# Antibody replacements at the surface of CqsS

Our target is the CAI-1 autoinducer sensor kinase/phosphatase CqsS from Bacteroidota.

Target sequence: MTQVRKVLVAEDSSVIINLTKNVLMFENYHITAVKNGKQVLEKLAKEDFDLILMDINMPEMDGIECTTAIRALENPNKANIPIVAITGNYKNYTMDDFKKAGLNDYVQKPLDYDHLLATVKKHLS

Starting antibody Fv, with heavy chain (HC) and light chain (LC) each numbered sequentially: VH: QVQLVQSGAEVKKPGSSVKVSCKASGGTADIYTISWVRQAPGQGLEYLGYIYPNYGITRYNQKFKGRVTITADKSTSTAYMELSSLRSEDTAVYYCAREDYIPDTDDEILYWGQGTMVTVSS VL: DVVMTQSPLSLPVTLGQPASISCRSSQSLVSGSGETYLYWFQQRPGQSPRRLIYKGRPDLSGVPDRFSGSGSGTDFTLKISRVEAEDVGVYYCMQSIQLPPTFGQGTKLEIK

Folding the sequences together gives this model.
Amino acid sequence: MTQVRKVLVAEDSSVIINLTKNVLMFENYHITAVKNGKQVLEKLAKEDFDLILMDINMPEMDGIECTTAIRALENPNKANIPIVAITGNYKNYTMDDFKKAGLNDYVQKPLDYDHLLATVKKHLS
Amino acid sequence: QVQLVQSGAEVKKPGSSVKVSCKASGGTADIYTISWVRQAPGQGLEYLGYIYPNYGITRYNQKFKGRVTITADKSTSTAYMELSSLRSEDTAVYYCAREDYIPDTDDEILYWGQGTMVTVSS
Amino acid sequence: DVVMTQSPLSLPVTLGQPASISCRSSQSLVSGSGETYLYWFQQRPGQSPRRLIYKGRPDLSGVPDRFSGSGSGTDFTLKISRVEAEDVGVYYCMQSIQLPPTFGQGTKLEIK
């Protein structure tokens, strides 16, 4: 029996969160949403997740800082979770920049739902 | 309940470096920052940068990039700020501040060190 | 950098009277979640700063009820309903929506 896959979404825009939830819930993923990087770290301390969708531009702890912190966690099951960036400024980053931060992939804003789903499915397989 | 104690006042020559320490007693937060802020005599507050000690993540005000280094030693609960290539304009009181994240909230608790006077003169 | 502009820079006030300090930011301090990344600090003579307002709310450190923050977007106000002698000092607004956090120039509150 296939377990329900759990996705953590870190995004400070309520519009984008709701949109992302609707798309991912249609695929029967379990969605937890948080609004900054500190809340991501708190949730990871309490729960297990199969993938993180990480907005890069968040106030307080941004997506790059948060990814760096996750990759430094002692528990390898959490430190190695696939992290897919959500970015509006991907022109300012190369794939090497994302890999140095520890990101596995990215989805550009404004979100293309087919691409979002394909990217999520790619990293959950 | 958290106390931050900074190292003592320093008098430095232009072109040298200063390293200010900030030792915490207490504090059990998993997610916290140590920030550094300075205040020149008779002037306002200026942010230098911060560190997340449990993760080693640092960020600096671009104005000070290349001159400021912020580090932490978790075993001694001590953070450090080092400012190099000192100029007379760097004469200021340097404060450390600790901000502890409160789980399941949107809140943080802020603590201040007592400040460290750094005087740069020939 | 986000520029924070305070007015007035000097504020003489009679004991027991209200005081109001304005702060304007060069861009919105409101995040996508609706939170406002605006803070107020008090610095008494010879002391470290003290946070009074955290994201538009009274700080958890315990802040007298006479202090309140208001405003939204780019225009913010710190109000003191009845000024007491211990309120003498310099007040700073600060933003943290963008790095680096930046402070206003300060408003020096004095008793007439």

Every structure and outcome we discuss is a computed prediction, with no measured affinity behind it.

## HC Tyr101Ala

We begin in CDR-H3, where HC Tyr101 rests against target Lys38 and Glu42 and hydrogen-bonds to that glutamate. Next to the parent, our best design so far, the Tyr101Ala mutant is predicted to bind far worse. Alanine makes no lasting contact, probably because a methyl group cannot reach the helix that the ring covers. We keep tyrosine.

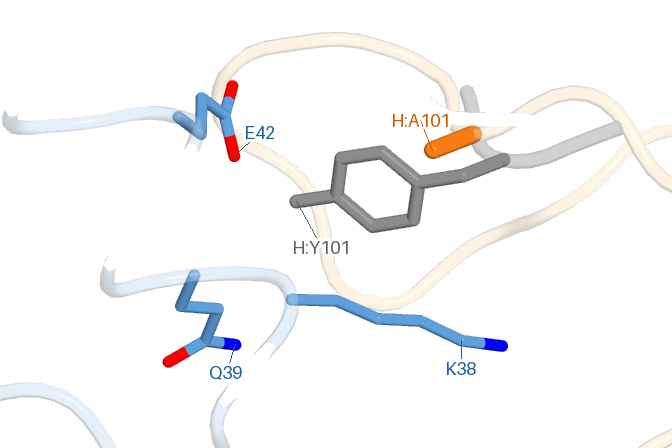
HC Tyr101Ala beside target Lys38, Gln39 and Glu42, with the old side chain gray, the new one orange and target residues blue. Each close-up shows one of several predicted models, with close polar atoms joined by dashes; only those that persist from model to model count as bonds in the text.

## HC Ile31Leu

In CDR-H1, HC Ile31 leans on target Lys38 and Leu41. When we assess Ile31Leu, the modelled binder falls far short of the parent. Leucine touches the same residues, so the contacts don't explain the loss, though the position of the side chain's branch may matter. Isoleucine stays.

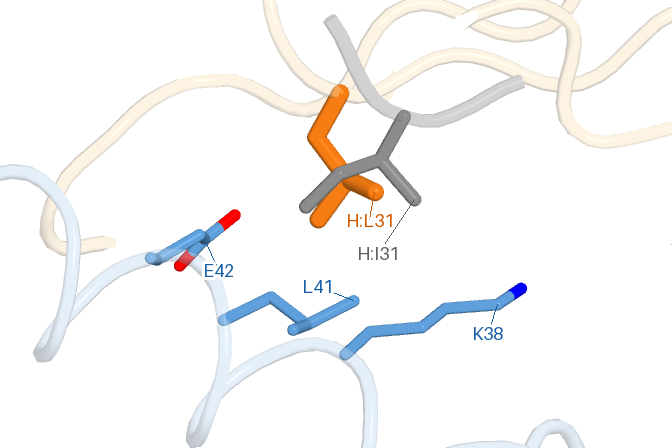
HC Ile31Leu with target Lys38, Leu41 and Glu42.

## LC Ile97Val

Over in CDR-L3, LC Ile97 only grazes target Pro59. The short version for Ile97Val: likely no change in predicted binding. The smaller valine loses that glancing contact, which presumably contributes little. We stay with the parent.

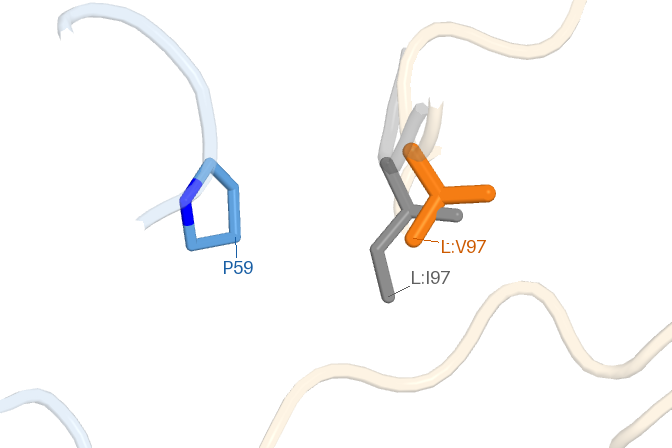
LC Ile97Val near target Pro59.

## HC Ile57His

Now to CDR-H2, where HC Ile57 lies against Glu65, Thr68 and Ala69 on a target helix. Carrying Ile57His, the binder forms a predicted interaction far weaker than the parent's. The mutant cannot be placed reliably, so we have no new contacts to read. A broad, polar ring may simply fit poorly here, and we leave it behind.

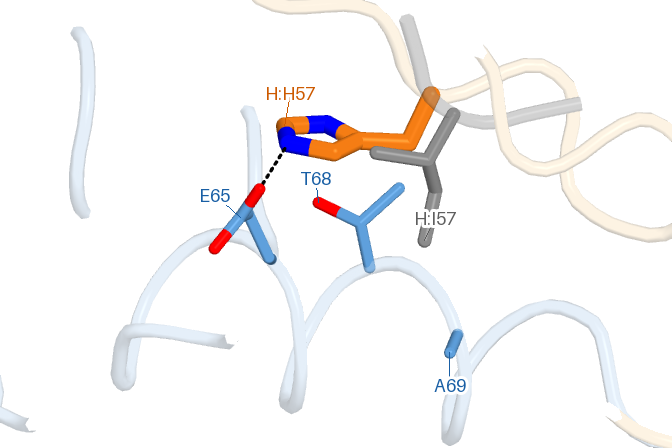
HC Ile57His with target Glu65, Thr68 and Ala69.

## HC Tyr55Ile

In the same loop, HC Tyr55 covers target Leu41 and Ala69. We modify the binder through Tyr55Ile, and its predicted affinity falls sharply. No trustworthy bound arrangement emerges. Isoleucine is hydrophobic too, so my guess is that spanning these nonpolar residues takes the ring's length and flat face. Tyrosine stays.

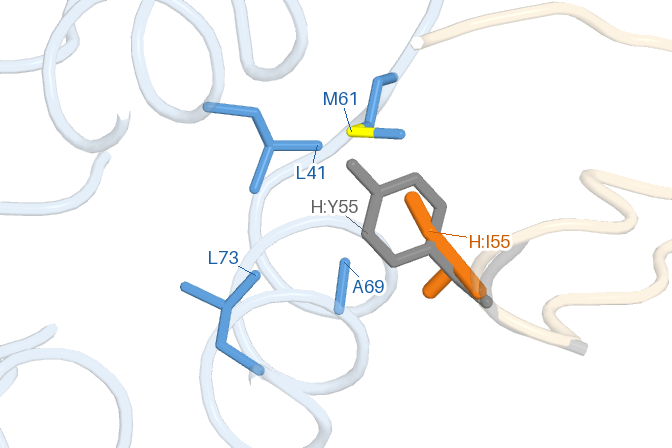
HC Tyr55Ile laid onto the parent's pose, with target Leu41, Met61, Ala69 and Leu73.

## HC Tyr52Asn

Also in CDR-H2, HC Tyr52 sits against target Lys38 and Met61. The Tyr52Asn replacement seems to hurt predicted binding badly. Where this mutant would sit is uncertain, but a short, polar amide is plausibly a poor partner for methionine and the hydrocarbon stem of lysine. We keep the parent.

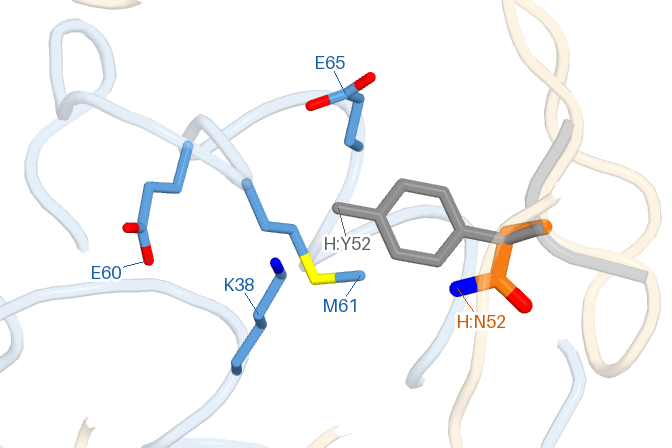
HC Tyr52Asn laid onto the parent's pose, with target Lys38, Glu60, Met61 and Glu65.

## HC Tyr52Trp

What if that same tyrosine, against target Lys38 and Met61, becomes tryptophan? Next to the parent, the Tyr52Trp mutant is predicted to bind about equally well. The indole meets both partners, suggesting that either aromatic ring supplies the surface they need. We carry on with tyrosine.

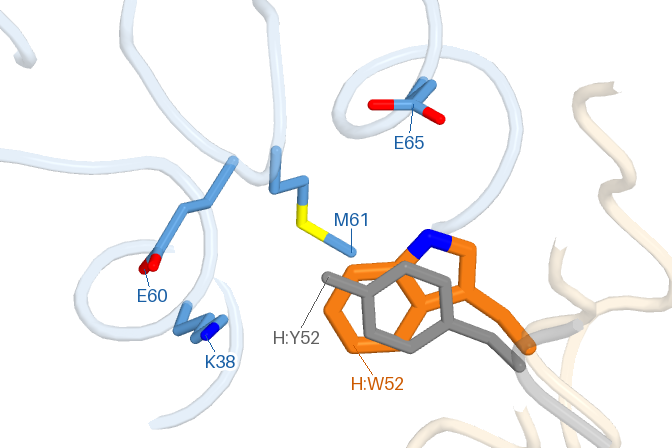
HC Tyr52Trp with target Lys38, Glu60, Met61 and Glu65.

## LC Gly32Gln

In CDR-L1, LC Gly32 hydrogen-bonds through its backbone to target Asp12. We assess Gly32Gln, and the modelled binder performs like the parent. Glutamine keeps that bond, touches target Asp12 and Ser13, and adds a hydrogen bond to the serine. Perhaps the cost of ordering and dehydrating a flexible side chain cancels the gain. Glycine remains.

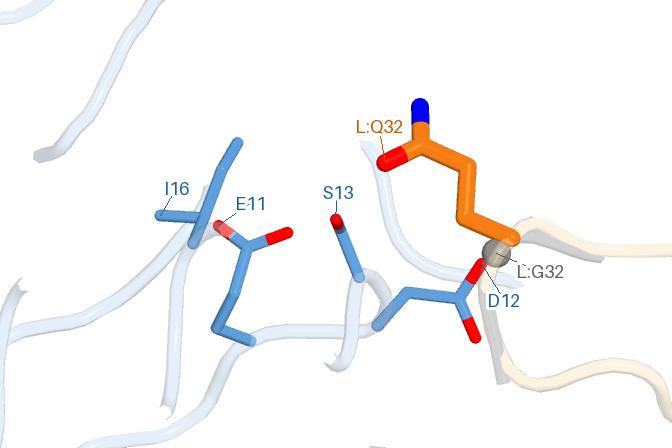
LC Gly32Gln with target Glu11, Asp12, Ser13 and Ile16.

## HC Thr105Gln and LC Glu35Ile

Here two replacements arrive together. HC Thr105 in CDR-H3 brushes target Gln39, while LC Glu35 in CDR-L1 lies along target Lys35 and forms a salt bridge with it. The short version for Thr105Gln with Glu35Ile: likely better binding, by prediction.

Neither new residue holds a steady contact. The salt bridge from HC Asp106 to target Lys35 also goes, as does the backbone bond from LC Gly32 to target Asp12. These losses don't explain an improvement, and we cannot credit either replacement alone. The double mutant becomes the parent.

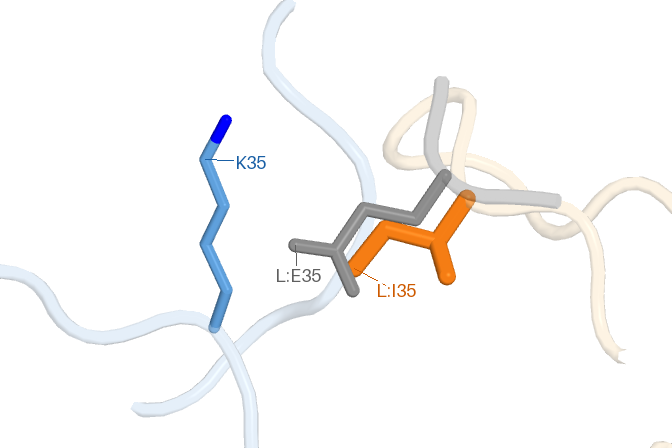
LC Glu35Ile beside target Lys35.

## HC Ile57Val

We return to HC Ile57, resting on target Glu65, Thr68 and Ala69. Carrying Ile57Val, the binder forms a computed interaction stronger than the parent's. Valine keeps the same partners, while nearby HC Arg59 loses its packing against target Glu65 but retains the salt bridge. Taken with histidine, this suggests a tight space that suits a compact, nonpolar residue. Valine goes forward.

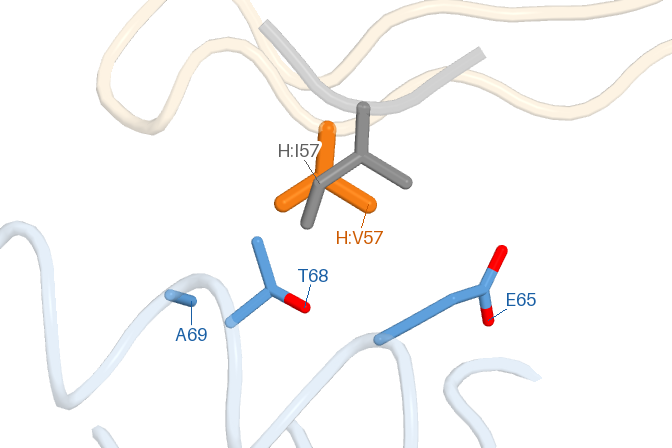
HC Ile57Val with target Glu65, Thr68 and Ala69.

## LC Pro100Ile

LC Pro100, in CDR-L3, has no persistent contact with the target. We modify the binder through Pro100Ile, and its predicted affinity rises.

Isoleucine makes no lasting contact either, but look elsewhere. HC Tyr52 gains a hydrogen bond to the backbone of target Glu60, HC Arg59 gains one to target Tyr93, and LC Leu99 settles against target Glu60. Removing proline's backbone constraint may let the surrounding loops adjust. This mutant is our new parent.

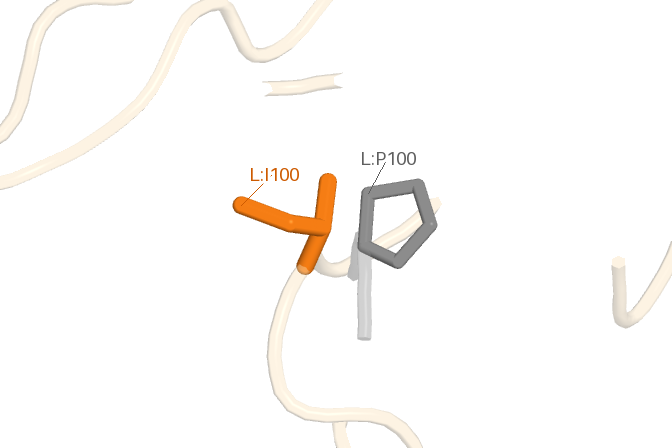
LC Pro100Ile, with no target residue close enough to draw.

## LC Lys55Leu

From CDR-L2, LC Lys55 makes a salt bridge with target Glu60. The Lys55Leu replacement seems to hurt predicted binding. Leucine finds no steady partner, and the likely cost is the missing positive charge beside an acidic target loop. We keep lysine.

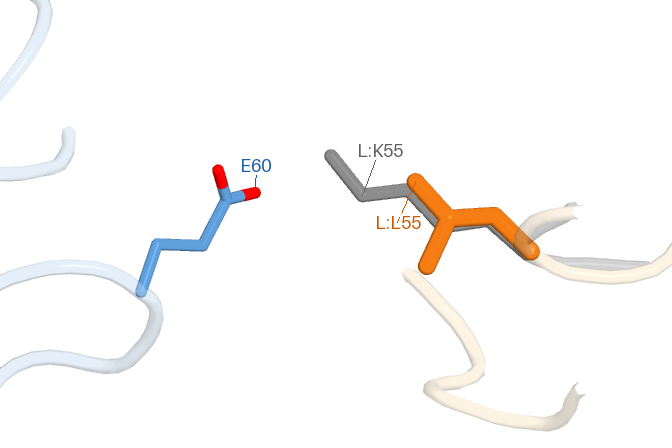
LC Lys55Leu beside target Glu60.

## HC Arg59Asn and HC Asp104Arg

HC Arg59 in CDR-H2 forms salt bridges with target Asp62 and Glu65 and a hydrogen bond with target Tyr93. HC Asp104 in CDR-H3 pairs with target Lys46 and makes a backbone hydrogen bond to target Glu42, close to that residue's like charge. Next to the parent, the mutant with Arg59Asn and Asp104Arg is predicted to bind far worse.

Asparagine manages only a hydrogen bond to target Glu65, and the new arginine has no stable contact. Hydrogen bonds appear elsewhere, to target Gln39 and Asp12, but HC Tyr52 and HC Tyr101 lose theirs, and HC Ile31 leaves target Leu41. The lost salt bridges probably matter, though we cannot apportion the damage. Neither replacement is kept.

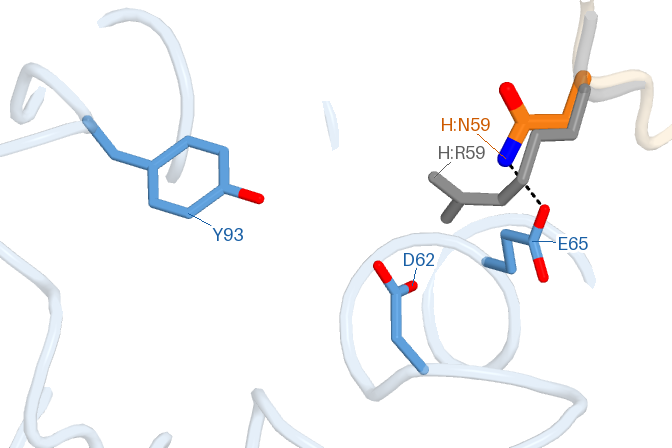
HC Arg59Asn with target Asp62, Glu65 and Tyr93.

## HC Tyr52Met

In the current parent, HC Tyr52 touches target Lys38 and Met61 and hydrogen-bonds to the backbone of target Glu60. We assess Tyr52Met, and the modelled binder underperforms the parent.

Methionine retains only target Met61. HC Tyr50 also loses its packing against target Glu65, although HC Asp106 and LC Ser33 pick up contacts. A flexible, nonpolar chain apparently does only part of a ring's job, so tyrosine stays.

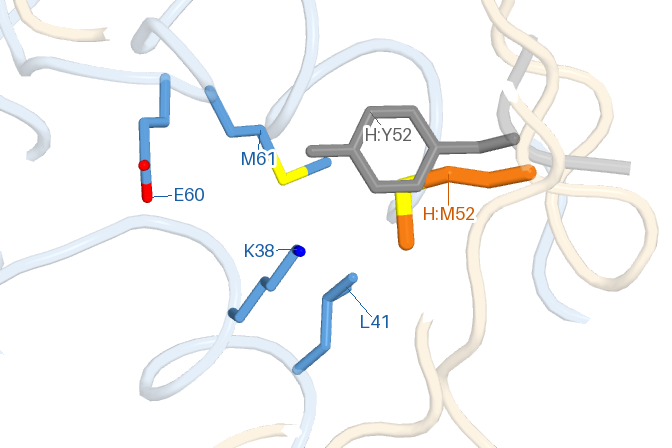
HC Tyr52Met with target Lys38, Leu41, Glu60 and Met61.

## HC Arg59Glu

Now the charge is reversed at HC Arg59, the partner of target Asp62, Glu65 and Tyr93. The short version for Arg59Glu: predicted binding is likely far worse. We get no dependable pose, but repulsion between the new glutamate and the target's carboxylates is a reasonable inference. Arginine remains.

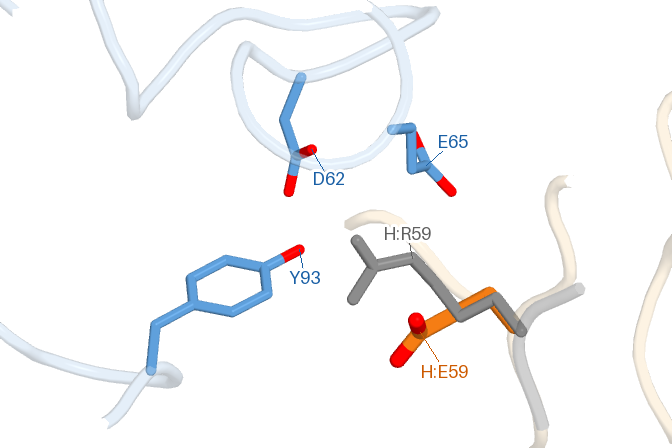
HC Arg59Glu laid onto the parent's pose, with target Asp62, Glu65 and Tyr93.

## HC Arg59Ile and LC Ser33Asp

This mutant changes HC Arg59, with those same partners, along with LC Ser33 in CDR-L1, which touches target Lys35 and bonds backbone to backbone with target Asp12. Carrying Arg59Ile and Ser33Asp, the binder forms a predicted interaction far weaker than the parent's.

The antibody now sits differently. Isoleucine just skims target Glu65, while aspartate makes a backbone-to-backbone bond with target Ala33 and a close salt bridge with target Lys43. Losing arginine's charge pairs would fit the other mutants at that position, but the aspartate may contribute too. We take neither forward.

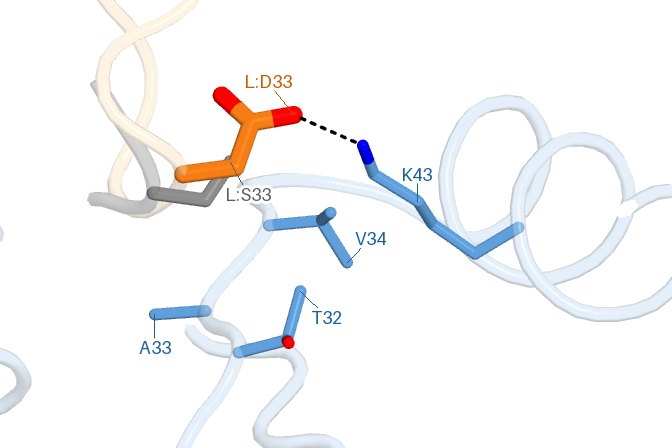
LC Ser33Asp, with the parent laid onto the new pose, near target Thr32, Ala33, Val34 and Lys43.

## HC Tyr52Ile

Consider HC Tyr52 again, against target Lys38 and Met61 and bonded to the backbone of target Glu60. We modify the binder through Tyr52Ile, and its expected affinity falls steeply.

Isoleucine hardly reaches target Met61. HC Arg59 loses target Tyr93 and HC Tyr101 loses target Glu42, despite new contacts elsewhere with target Asn36 and Asp12. A short, branched side chain probably fills this space even less well than methionine. The parent stands.

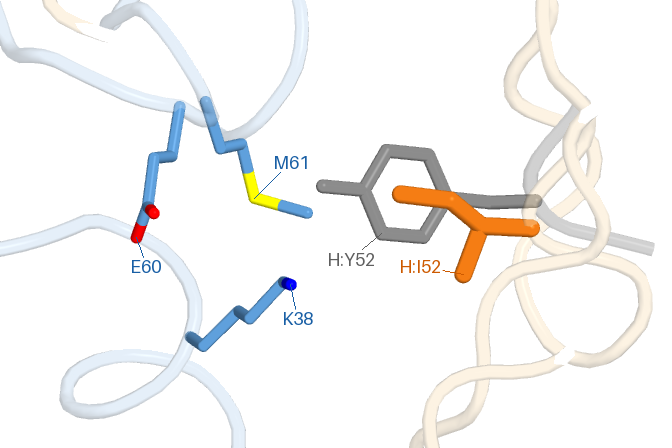
HC Tyr52Ile with target Lys38, Glu60 and Met61.

## HC Ile57Val, HC Thr105Gln, LC Glu35Ile and LC Pro100Ile together

These four replacements give our best design, which has a confidently modelled interface and is predicted to bind far better than the start.

Its sequence: VH: QVQLVQSGAEVKKPGSSVKVSCKASGGTADIYTISWVRQAPGQGLEYLGYIYPNYGVTRYNQKFKGRVTITADKSTSTAYMELSSLRSEDTAVYYCAREDYIPDQDDEILYWGQGTMVTVSS VL: DVVMTQSPLSLPVTLGQPASISCRSSQSLVSGSGITYLYWFQQRPGQSPRRLIYKGRPDLSGVPDRFSGSGSGTDFTLKISRVEAEDVGVYYCMQSIQLIPTFGQGTKLEIK

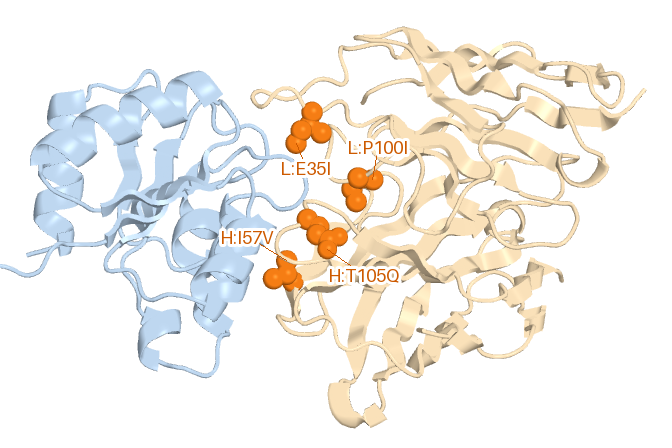
The whole final complex, with the target pale blue, the binder pale orange and side chains that differ from the start as orange spheres.

So what does this target want? The predictions favor aromatic rings on the heavy chain: HC Tyr101 against target Lys38 and Glu42, HC Tyr55 across target Leu41 and Ala69, and tyrosine or tryptophan at HC position 52 against target Lys38 and Met61. Aliphatic shape counts as well, with isoleucine preferred over leucine at HC position 31 and compact valine at HC position 57.

They also favor positive charge facing the target's acidic stretch, with HC Arg59 meeting target Asp62 and Glu65, and LC Lys55 meeting target Glu60. Away from direct contact, they prefer isoleucine to proline at LC position 100, and support HC Gln105 with LC Ile35 as a pair.

By these predictions, we should avoid removing those rings, putting histidine at HC position 57, or neutralizing or reversing those positive charges. Nor should we assume that every extra hydrogen bond or salt bridge around CDR-L1 improves predicted binding.